The starting design is an 80-residue helical minibinder, modelled against the competence protein ComK from Bacillales. It lays its first and fourth helices against a largely helical patch of the target. Nothing here is measured at the bench: the structures and all effects on binding are computed.

Target sequence: MKLKKTMQKILMLNETLCLVPHYEGKISSIIYTKDESFKFEEKVETIINSYCLQFASNLQGRIQASRERFSFIKNPPIVISELNTIVAMQLPVLHYPESMWILDLSFNVEKTNKQSVIEFHNGLNFKIPLSKNAVMDRKRNAYQLVVECLNIQKKQK

Starting binder: SDEEEEDLQEDIADMNRLLSAFFAGLGDEEEAASSSTSAAALRRRIRRLTPEQREVFMQFLRKLFSPATIRRVQRRMRQE

Structure prediction before any mutation:
Amino acid sequence: MKLKKTMQKILMLNETLCLVPHYEGKISSIIYTKDESFKFEEKVETIINSYCLQFASNLQGRIQASRERFSFIKNPPIVISELNTIVAMQLPVLHYPESMWILDLSFNVEKTNKQSVIEFHNGLNFKIPLSKNAVMDRKRNAYQLVVECLNIQKKQK
Amino acid sequence: SDEEEEDLQEDIADMNRLLSAFFAGLGDEEEAASSSTSAAALRRRIRRLTPEQREVFMQFLRKLFSPATIRRVQRRMRQE
């Protein structure tokens, strides 16, 4: 797939809910939007990296910046675009070692035994092998990045 | 429950922090420097926004919080 087509998928960011590892034949990922899903041969991290490239950065650089900010966490949220206030967070999934990535931060979290279920407004839901408190802590870290985007926007006036 | 109350207070604190960043963008340095975390403070500070500014802030909140969370915070602000 050409880089231009991947960048056009980025133009869907305001409708994208999440990107999930999914291995089926040549398929390595699913992008869920409000109304439908799309299967891709690229891995989730490859797609997230292409999002970062559209804004003149890369995934590793964004992760490193977040680790400097959140010195304790293993899988931090990242800023994809400061000017557009685009922030993505990570959560583990049950069946694969890779994280899912979430762009719609308005999801609900419900406790389920010692784990969690997250639910987006369209009813899409996922079981998460973390406690509710752990998911909410990651969500609050993403909020801090949103605030920092606004602060950076102010400094560049 | 106690857990639900703690979640609500954390959401209110988060909204107050986001509102401080919003005021910074508007050039209101006094409100931007606020460290308030209460529902009463959130209500008072939202009242300082024009109707147009308030709608912009609410659209921002809807991107970050569920409708249920927003309703719970709004209810708490009315009680205080």

On the binder's first helix, D7 forms a salt bridge with ComK's K132, D14 rests against R140 and Y143, and L18 and A21 meet V147. On the fourth, F60 and L64 cover a mostly hydrophobic target surface that includes L105, Y143, V146 and L150. Just beyond, binder F65, S66 and P67 reach target Y143, N108 and H121, respectively. Throughout, residues numbered above 80 are the target's and the rest are the binder's.

## Candidate 1: D14→R

Problem: What happens when D14→R reverses a charge on the first helix?

Solution: The substitution is predicted to destabilize the complex severely. D14 lies against target R140 and Y143, whereas the arginine variant cannot be placed reliably on ComK. Putting a long, positive side chain beside R140 probably turns attraction into repulsion. The starting design remains the current lead.

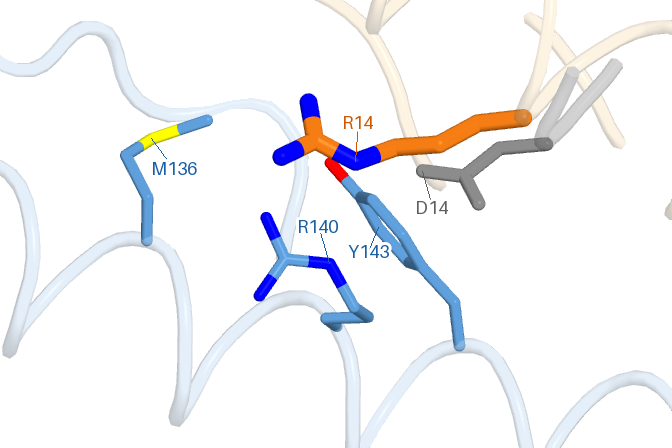
D14→R near target M136, R140 and Y143, with the old side chain gray, the new one orange and target residues blue. In every panel, a dashed line is a polar contact in that particular model; the text follows the consensus of the predictions, so the two can differ.

## Candidate 2: R17→F

Problem: How does R17→F, an aromatic ring one turn further along, fare?

Solution: It is predicted to be tolerated, with no real gain. Arginine only grazes target V147, while phenylalanine settles against it. The hydrophobic pairing looks sensible, but an added contact does not guarantee a better design, and the current lead stays.

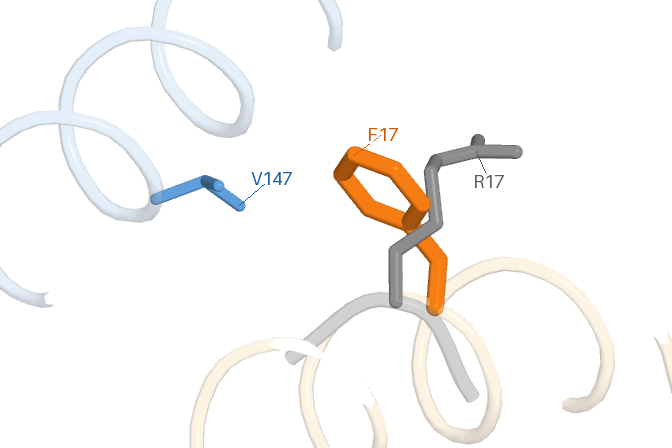
R17→F beside target V147.

## Candidate 3: S66→P

Problem: What does S66→P do in the loop after the fourth helix?

Solution: The modelled interaction gets stronger. Serine's hydrogen bond to target N108 gives way to a proline ring resting on S106 and N108, and binder E10 now reaches R140. Proline restricts the backbone, so it may hold the loop in a shape that suits this surface. This candidate becomes the current lead.

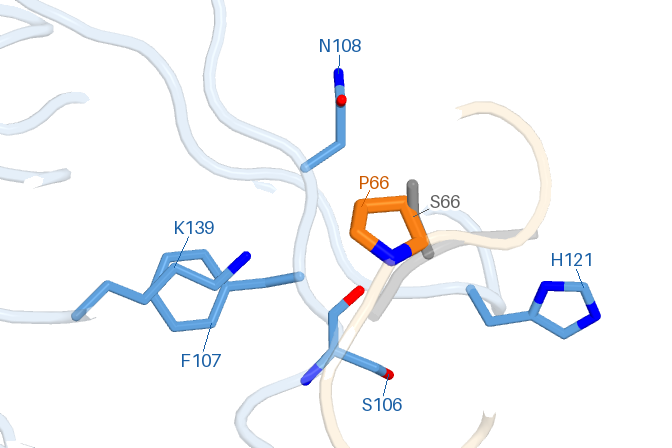
S66→P among target S106, F107, N108, H121 and K139.

## Candidate 4: F60→I

Problem: Does trading a ring for a branched side chain, F60→I, matter on the fourth helix?

Solution: The modelled interaction is about the same. Phenylalanine leans on target T85 and L150, while isoleucine only brushes L150. The ring's packing therefore seems dispensable in this design. The current lead is unchanged.

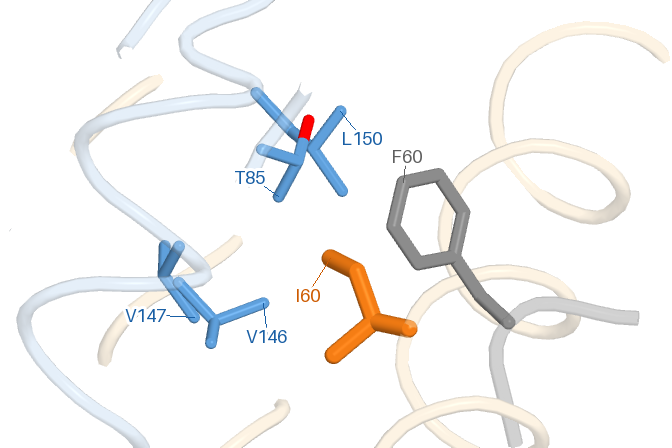
F60→I near target T85, V146, V147 and L150.

## Candidate 5: D14→N and L64→A

Problem: What follows when D14→N removes a charge and L64→A shortens a side chain on the fourth helix?

Solution: Together they are predicted to be highly damaging. In the current lead, D14 forms a salt bridge with target R140 and touches Y143, while L64 nestles among L105, Y143 and V146. The variant has no dependable bound arrangement. Lost charge pairing, a hollow where leucine sat, or both could be responsible, and neither substitution is kept.

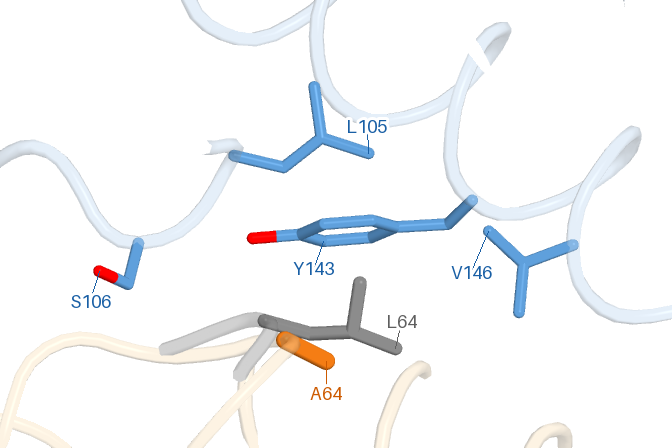
L64→A, with the variant overlaid on the earlier design's pose, near target L105, S106, Y143 and V146.

## Candidate 6: A21→L

Problem: How does the first helix respond to the extra bulk of A21→L?

Solution: Leucine is predicted to stabilize the complex. Alanine touches target V147 and L150, whereas leucine spans Q144 and V147, plausibly filling the space between the helices better. Other contacts shift too: binder K63 meets T85, the backbone hydrogen bond involving L64 moves from Y143 to K139, and R17 approaches R140 as E10 leaves it. L21 joins P66 in the current lead.

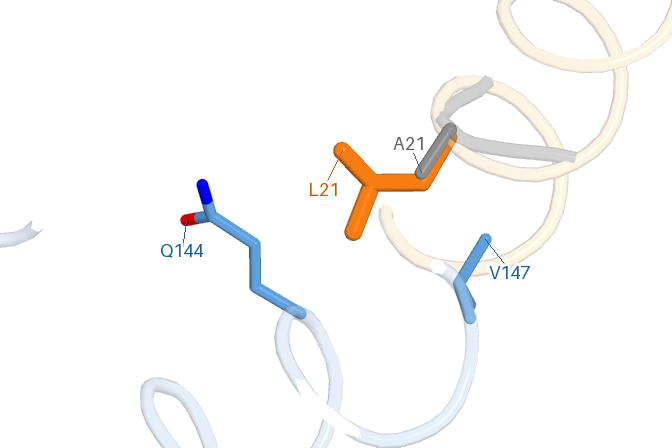
A21→L beside target Q144 and V147, with the old binder overlaid on the new pose.

## Candidate 7: L18→V and F60→I

Problem: What comes of making side chains smaller on both helices, with L18→V and F60→I?

Solution: The modelled interaction gets much stronger. V18 keeps leucine's contact with target Y143, and I60 stays on V147 and L150 while letting go of V146. Binder D14 also gains a hydrogen bond to Y143, so perhaps the smaller side chains let the helices settle more favorably. F60→I made little difference alone, but that was in an earlier design, so credit belongs to the pair. Both are carried forward.

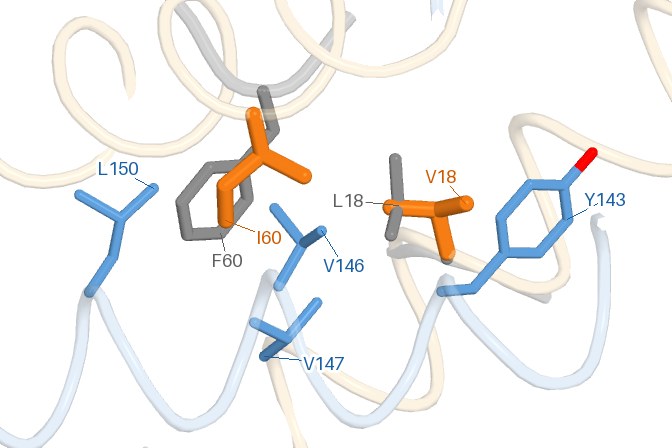
L18→V and F60→I with target Y143, V146, V147 and L150.

## Candidate 8: V18→Y and F65→T

Problem: What if V18→Y adds a ring to the first helix while F65→T takes one from the loop?

Solution: This pair is predicted to destabilize the complex greatly. Y18 keeps valine's contact with target Y143, adds a backbone hydrogen bond there and reaches R140. T65, however, gives up phenylalanine's hold on Y143 and only skims S106. Binder D14 also loses Y143, and L21 loses V147. Crowding by tyrosine or the missing loop ring could explain the result. Both substitutions are dropped.

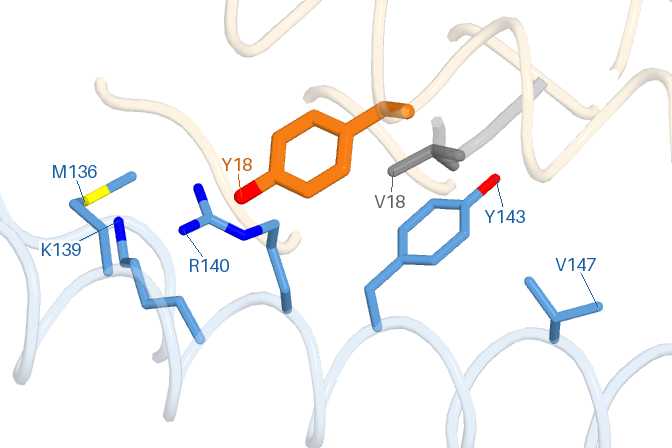
V18→Y among target M136, K139, R140, Y143 and V147.

## Candidate 9: D7→K and E10→K

Problem: How do the charge reversals D7→K and E10→K play out early in the first helix?

Solution: The modelled interaction gets weaker. D7 sits near target E110, a like charge, but forms a salt bridge with K132, and K7 trades this for a hydrogen bond to N108. E10 lightly touches K132 and N133, while K10 finds no lasting partner. Added positive charge probably suits this basic stretch of ComK poorly, and the current lead stands.

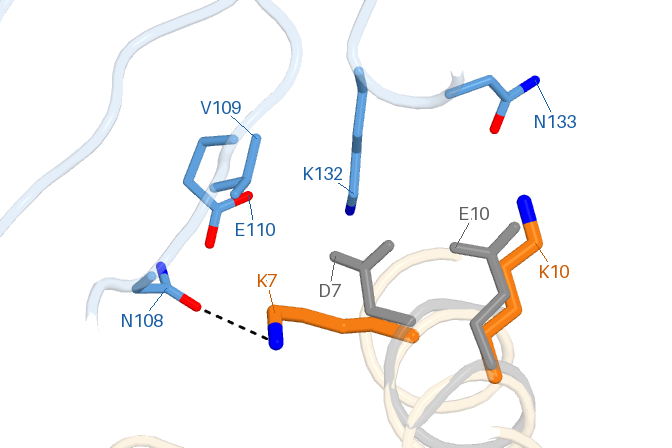
D7→K and E10→K near target N108, V109, E110, K132 and N133.

## Candidate 10: R17→F in a new setting

Problem: What does R17→F do now that V18 and L21 are its neighbors?

Solution: Predicted binding hardly moves. Phenylalanine removes a positive charge near target R140 and lies against Y143, and binder D14 gains packing with R140. The contacts do not explain why this brings no benefit. R17 stays.

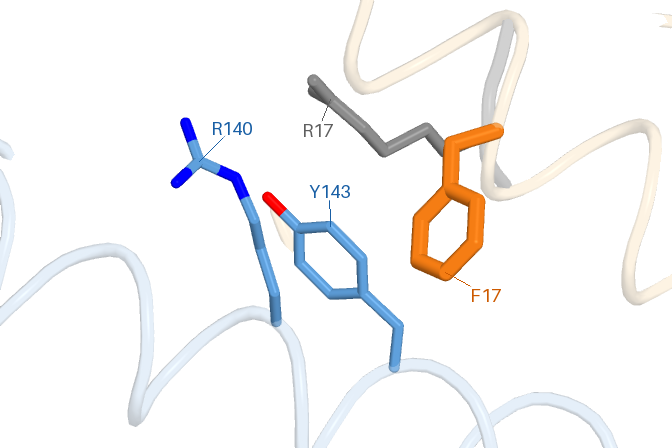
R17→F beside target R140 and Y143.

## Candidate 11: F65→Y

Problem: What is the effect of adding a hydroxyl to the loop's ring through F65→Y?

Solution: It is predicted to be very damaging. Tyrosine still rests on target Y143 and even hydrogen-bonds to it, but binder D14 and L21 both lose their hold on that residue. A new salt bridge from E10 to K132 does not compensate. The hydroxyl seems to disturb the arrangement around Y143, and the current lead keeps F65.

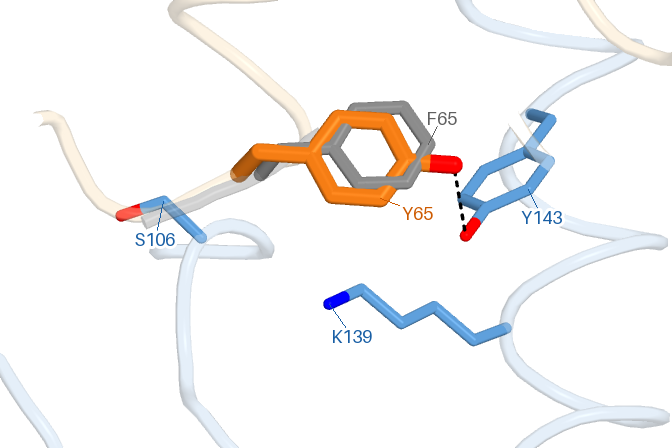
F65→Y with target S106, K139 and Y143.

## Candidate 12: L21→R

Problem: How does a long, charged side chain do on the first helix, with L21→R?

Solution: Arginine is predicted to destabilize the complex. It retains leucine's contacts with target Q144 and V147 but not Y143, and the hydrogen bond from D14 to Y143 disappears. A compact hydrophobic side chain probably fits this partly nonpolar surface better, so L21 remains.

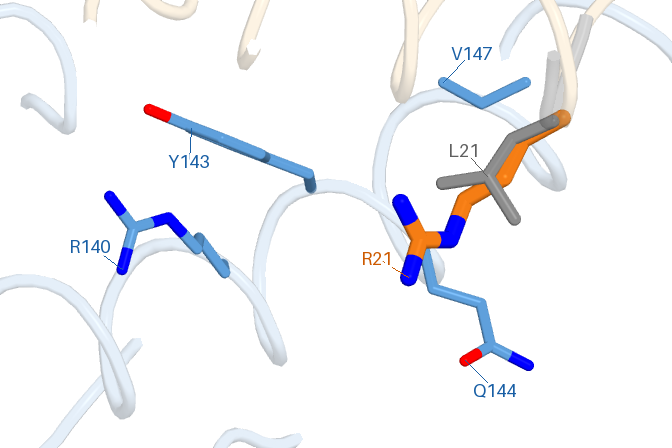
L21→R near target R140, Y143, Q144 and V147.

## Candidate 13: D7→L and L64→V

Problem: What results from combining D7→L on the first helix with L64→V on the fourth?

Solution: The combination weakens the modelled interaction. L7 cannot form aspartate's salt bridge and scarcely reaches target K132. V64 keeps leucine's partners, L105, Y143 and V146, along with the backbone hydrogen bond to K139. Elsewhere, binder I60 gains V146 and D14 loses its hydrogen bond to Y143. Either substitution could carry the cost, and neither is adopted.

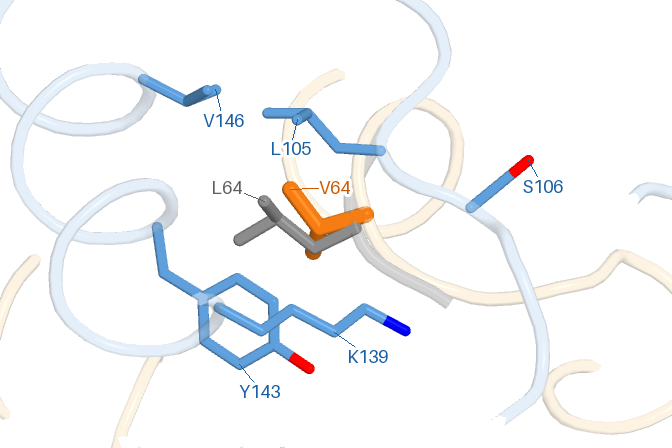
L64→V among target L105, S106, K139, Y143 and V146.

## Candidate 14: D7→Q and F22→W

Problem: Where do a neutral amide and a larger ring on the first helix, D7→Q and F22→W, leave the design?

Solution: They are predicted to be tolerated, roughly matching the current lead without replacing it. Q7 swaps the salt bridge with target K132 for a hydrogen bond, and W22 keeps phenylalanine's contact with V147 while extending to N151. Each may be harmless, or their effects may cancel.

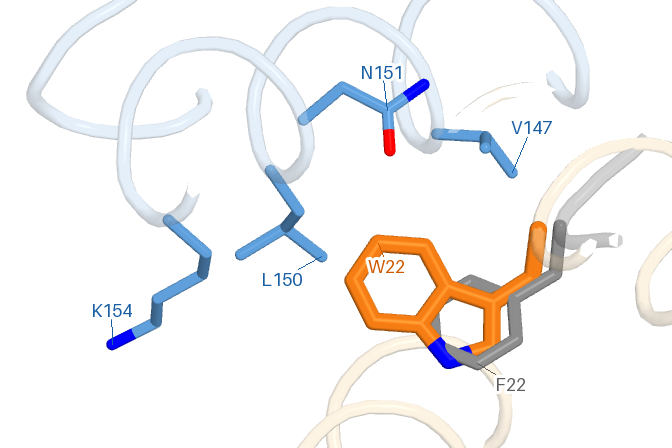
F22→W near target V147, L150, N151 and K154.

## Candidate 15: L26→Q

Problem: Does a polar side chain late in the first helix, L26→Q, change anything?

Solution: The complex is predicted to be about as stable as before. Leucine makes only glancing contact with target K154, while glutamine hydrogen-bonds to N151. At the rim of an interface, such a bond may be worth little more than one to water. L26 is retained.

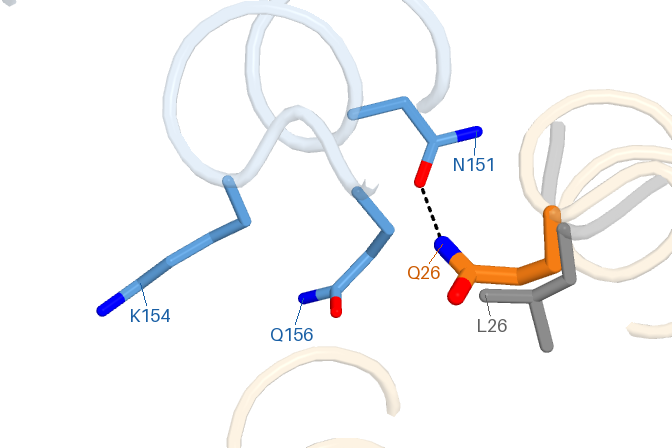
L26→Q beside target N151, K154 and Q156.

## Candidate 16: E80→Q

Problem: What does E80→Q, which neutralizes the binder's C-terminal side chain, do?

Solution: It leaves the modelled interaction essentially unchanged. Neither glutamate nor glutamine stays in touch with ComK here, which likely accounts for the indifference. The substitution is not carried forward.

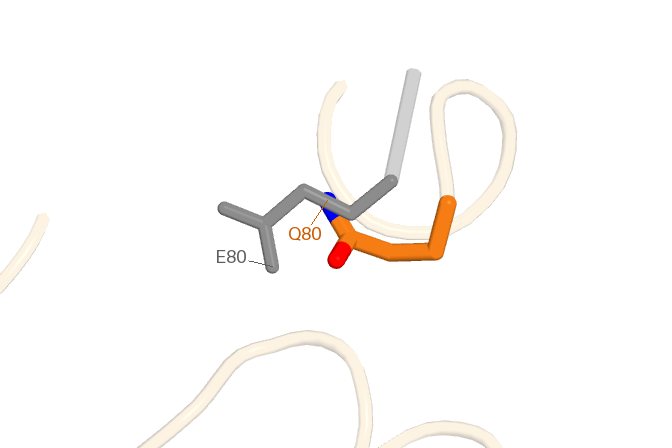
E80→Q, with no target residue close enough to be drawn.

## What ComK wants from a binder

The best design overall is candidate 7, which carries L18→V, A21→L, F60→I and S66→P. Its interface is modelled with confidence, and its predicted interaction is much stronger than the starting design's.

Final binder: SDEEEEDLQEDIADMNRVLSLFFAGLGDEEEAASSSTSAAALRRRIRRLTPEQREVFMQILRKLFPPATIRRVQRRMRQE

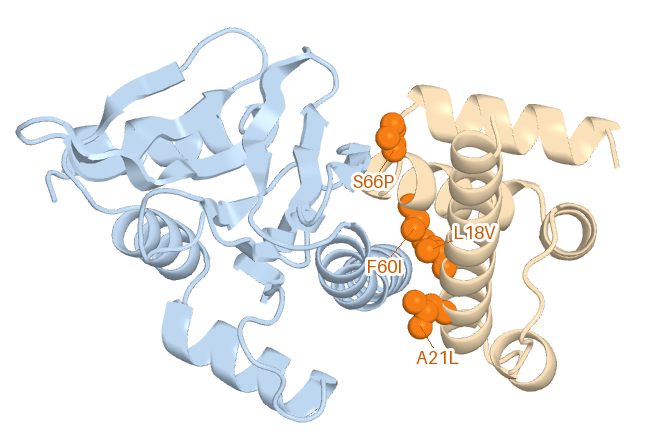
The whole final complex, with the target pale blue, the binder pale orange and side chains that differ from the start as orange spheres.

The predictions favor a binder that surrounds target Y143. Binder V18, L21, L64 and F65 supply hydrophobic packing there, while D14 hydrogen-bonds to it and forms a salt bridge with R140. Along the same target helix, binder L21, F22 and I60 cover V147, with I60 also reaching L150.

Fit appears to matter more than bulk. Leucine is favored over alanine or arginine at position 21, yet the smaller V18 and I60 are favored as a pair. In the loop, the predictions prefer phenylalanine at 65 and proline at 66, the latter against target S106 and N108. Leucine at 64 and an acidic or neutral polar partner for K132 at position 7 look safest, though that evidence comes from paired substitutions. The changes tried at 17, 26 and 80 make little difference.

The clearest things to avoid are arginine at 14 or 21 and tyrosine at 65. The predictions also disfavor lysines at 7 and 10 together, and tyrosine at 18 combined with threonine at 65. A new hydrogen bond is not expected to help if it comes at the expense of the packing around Y143.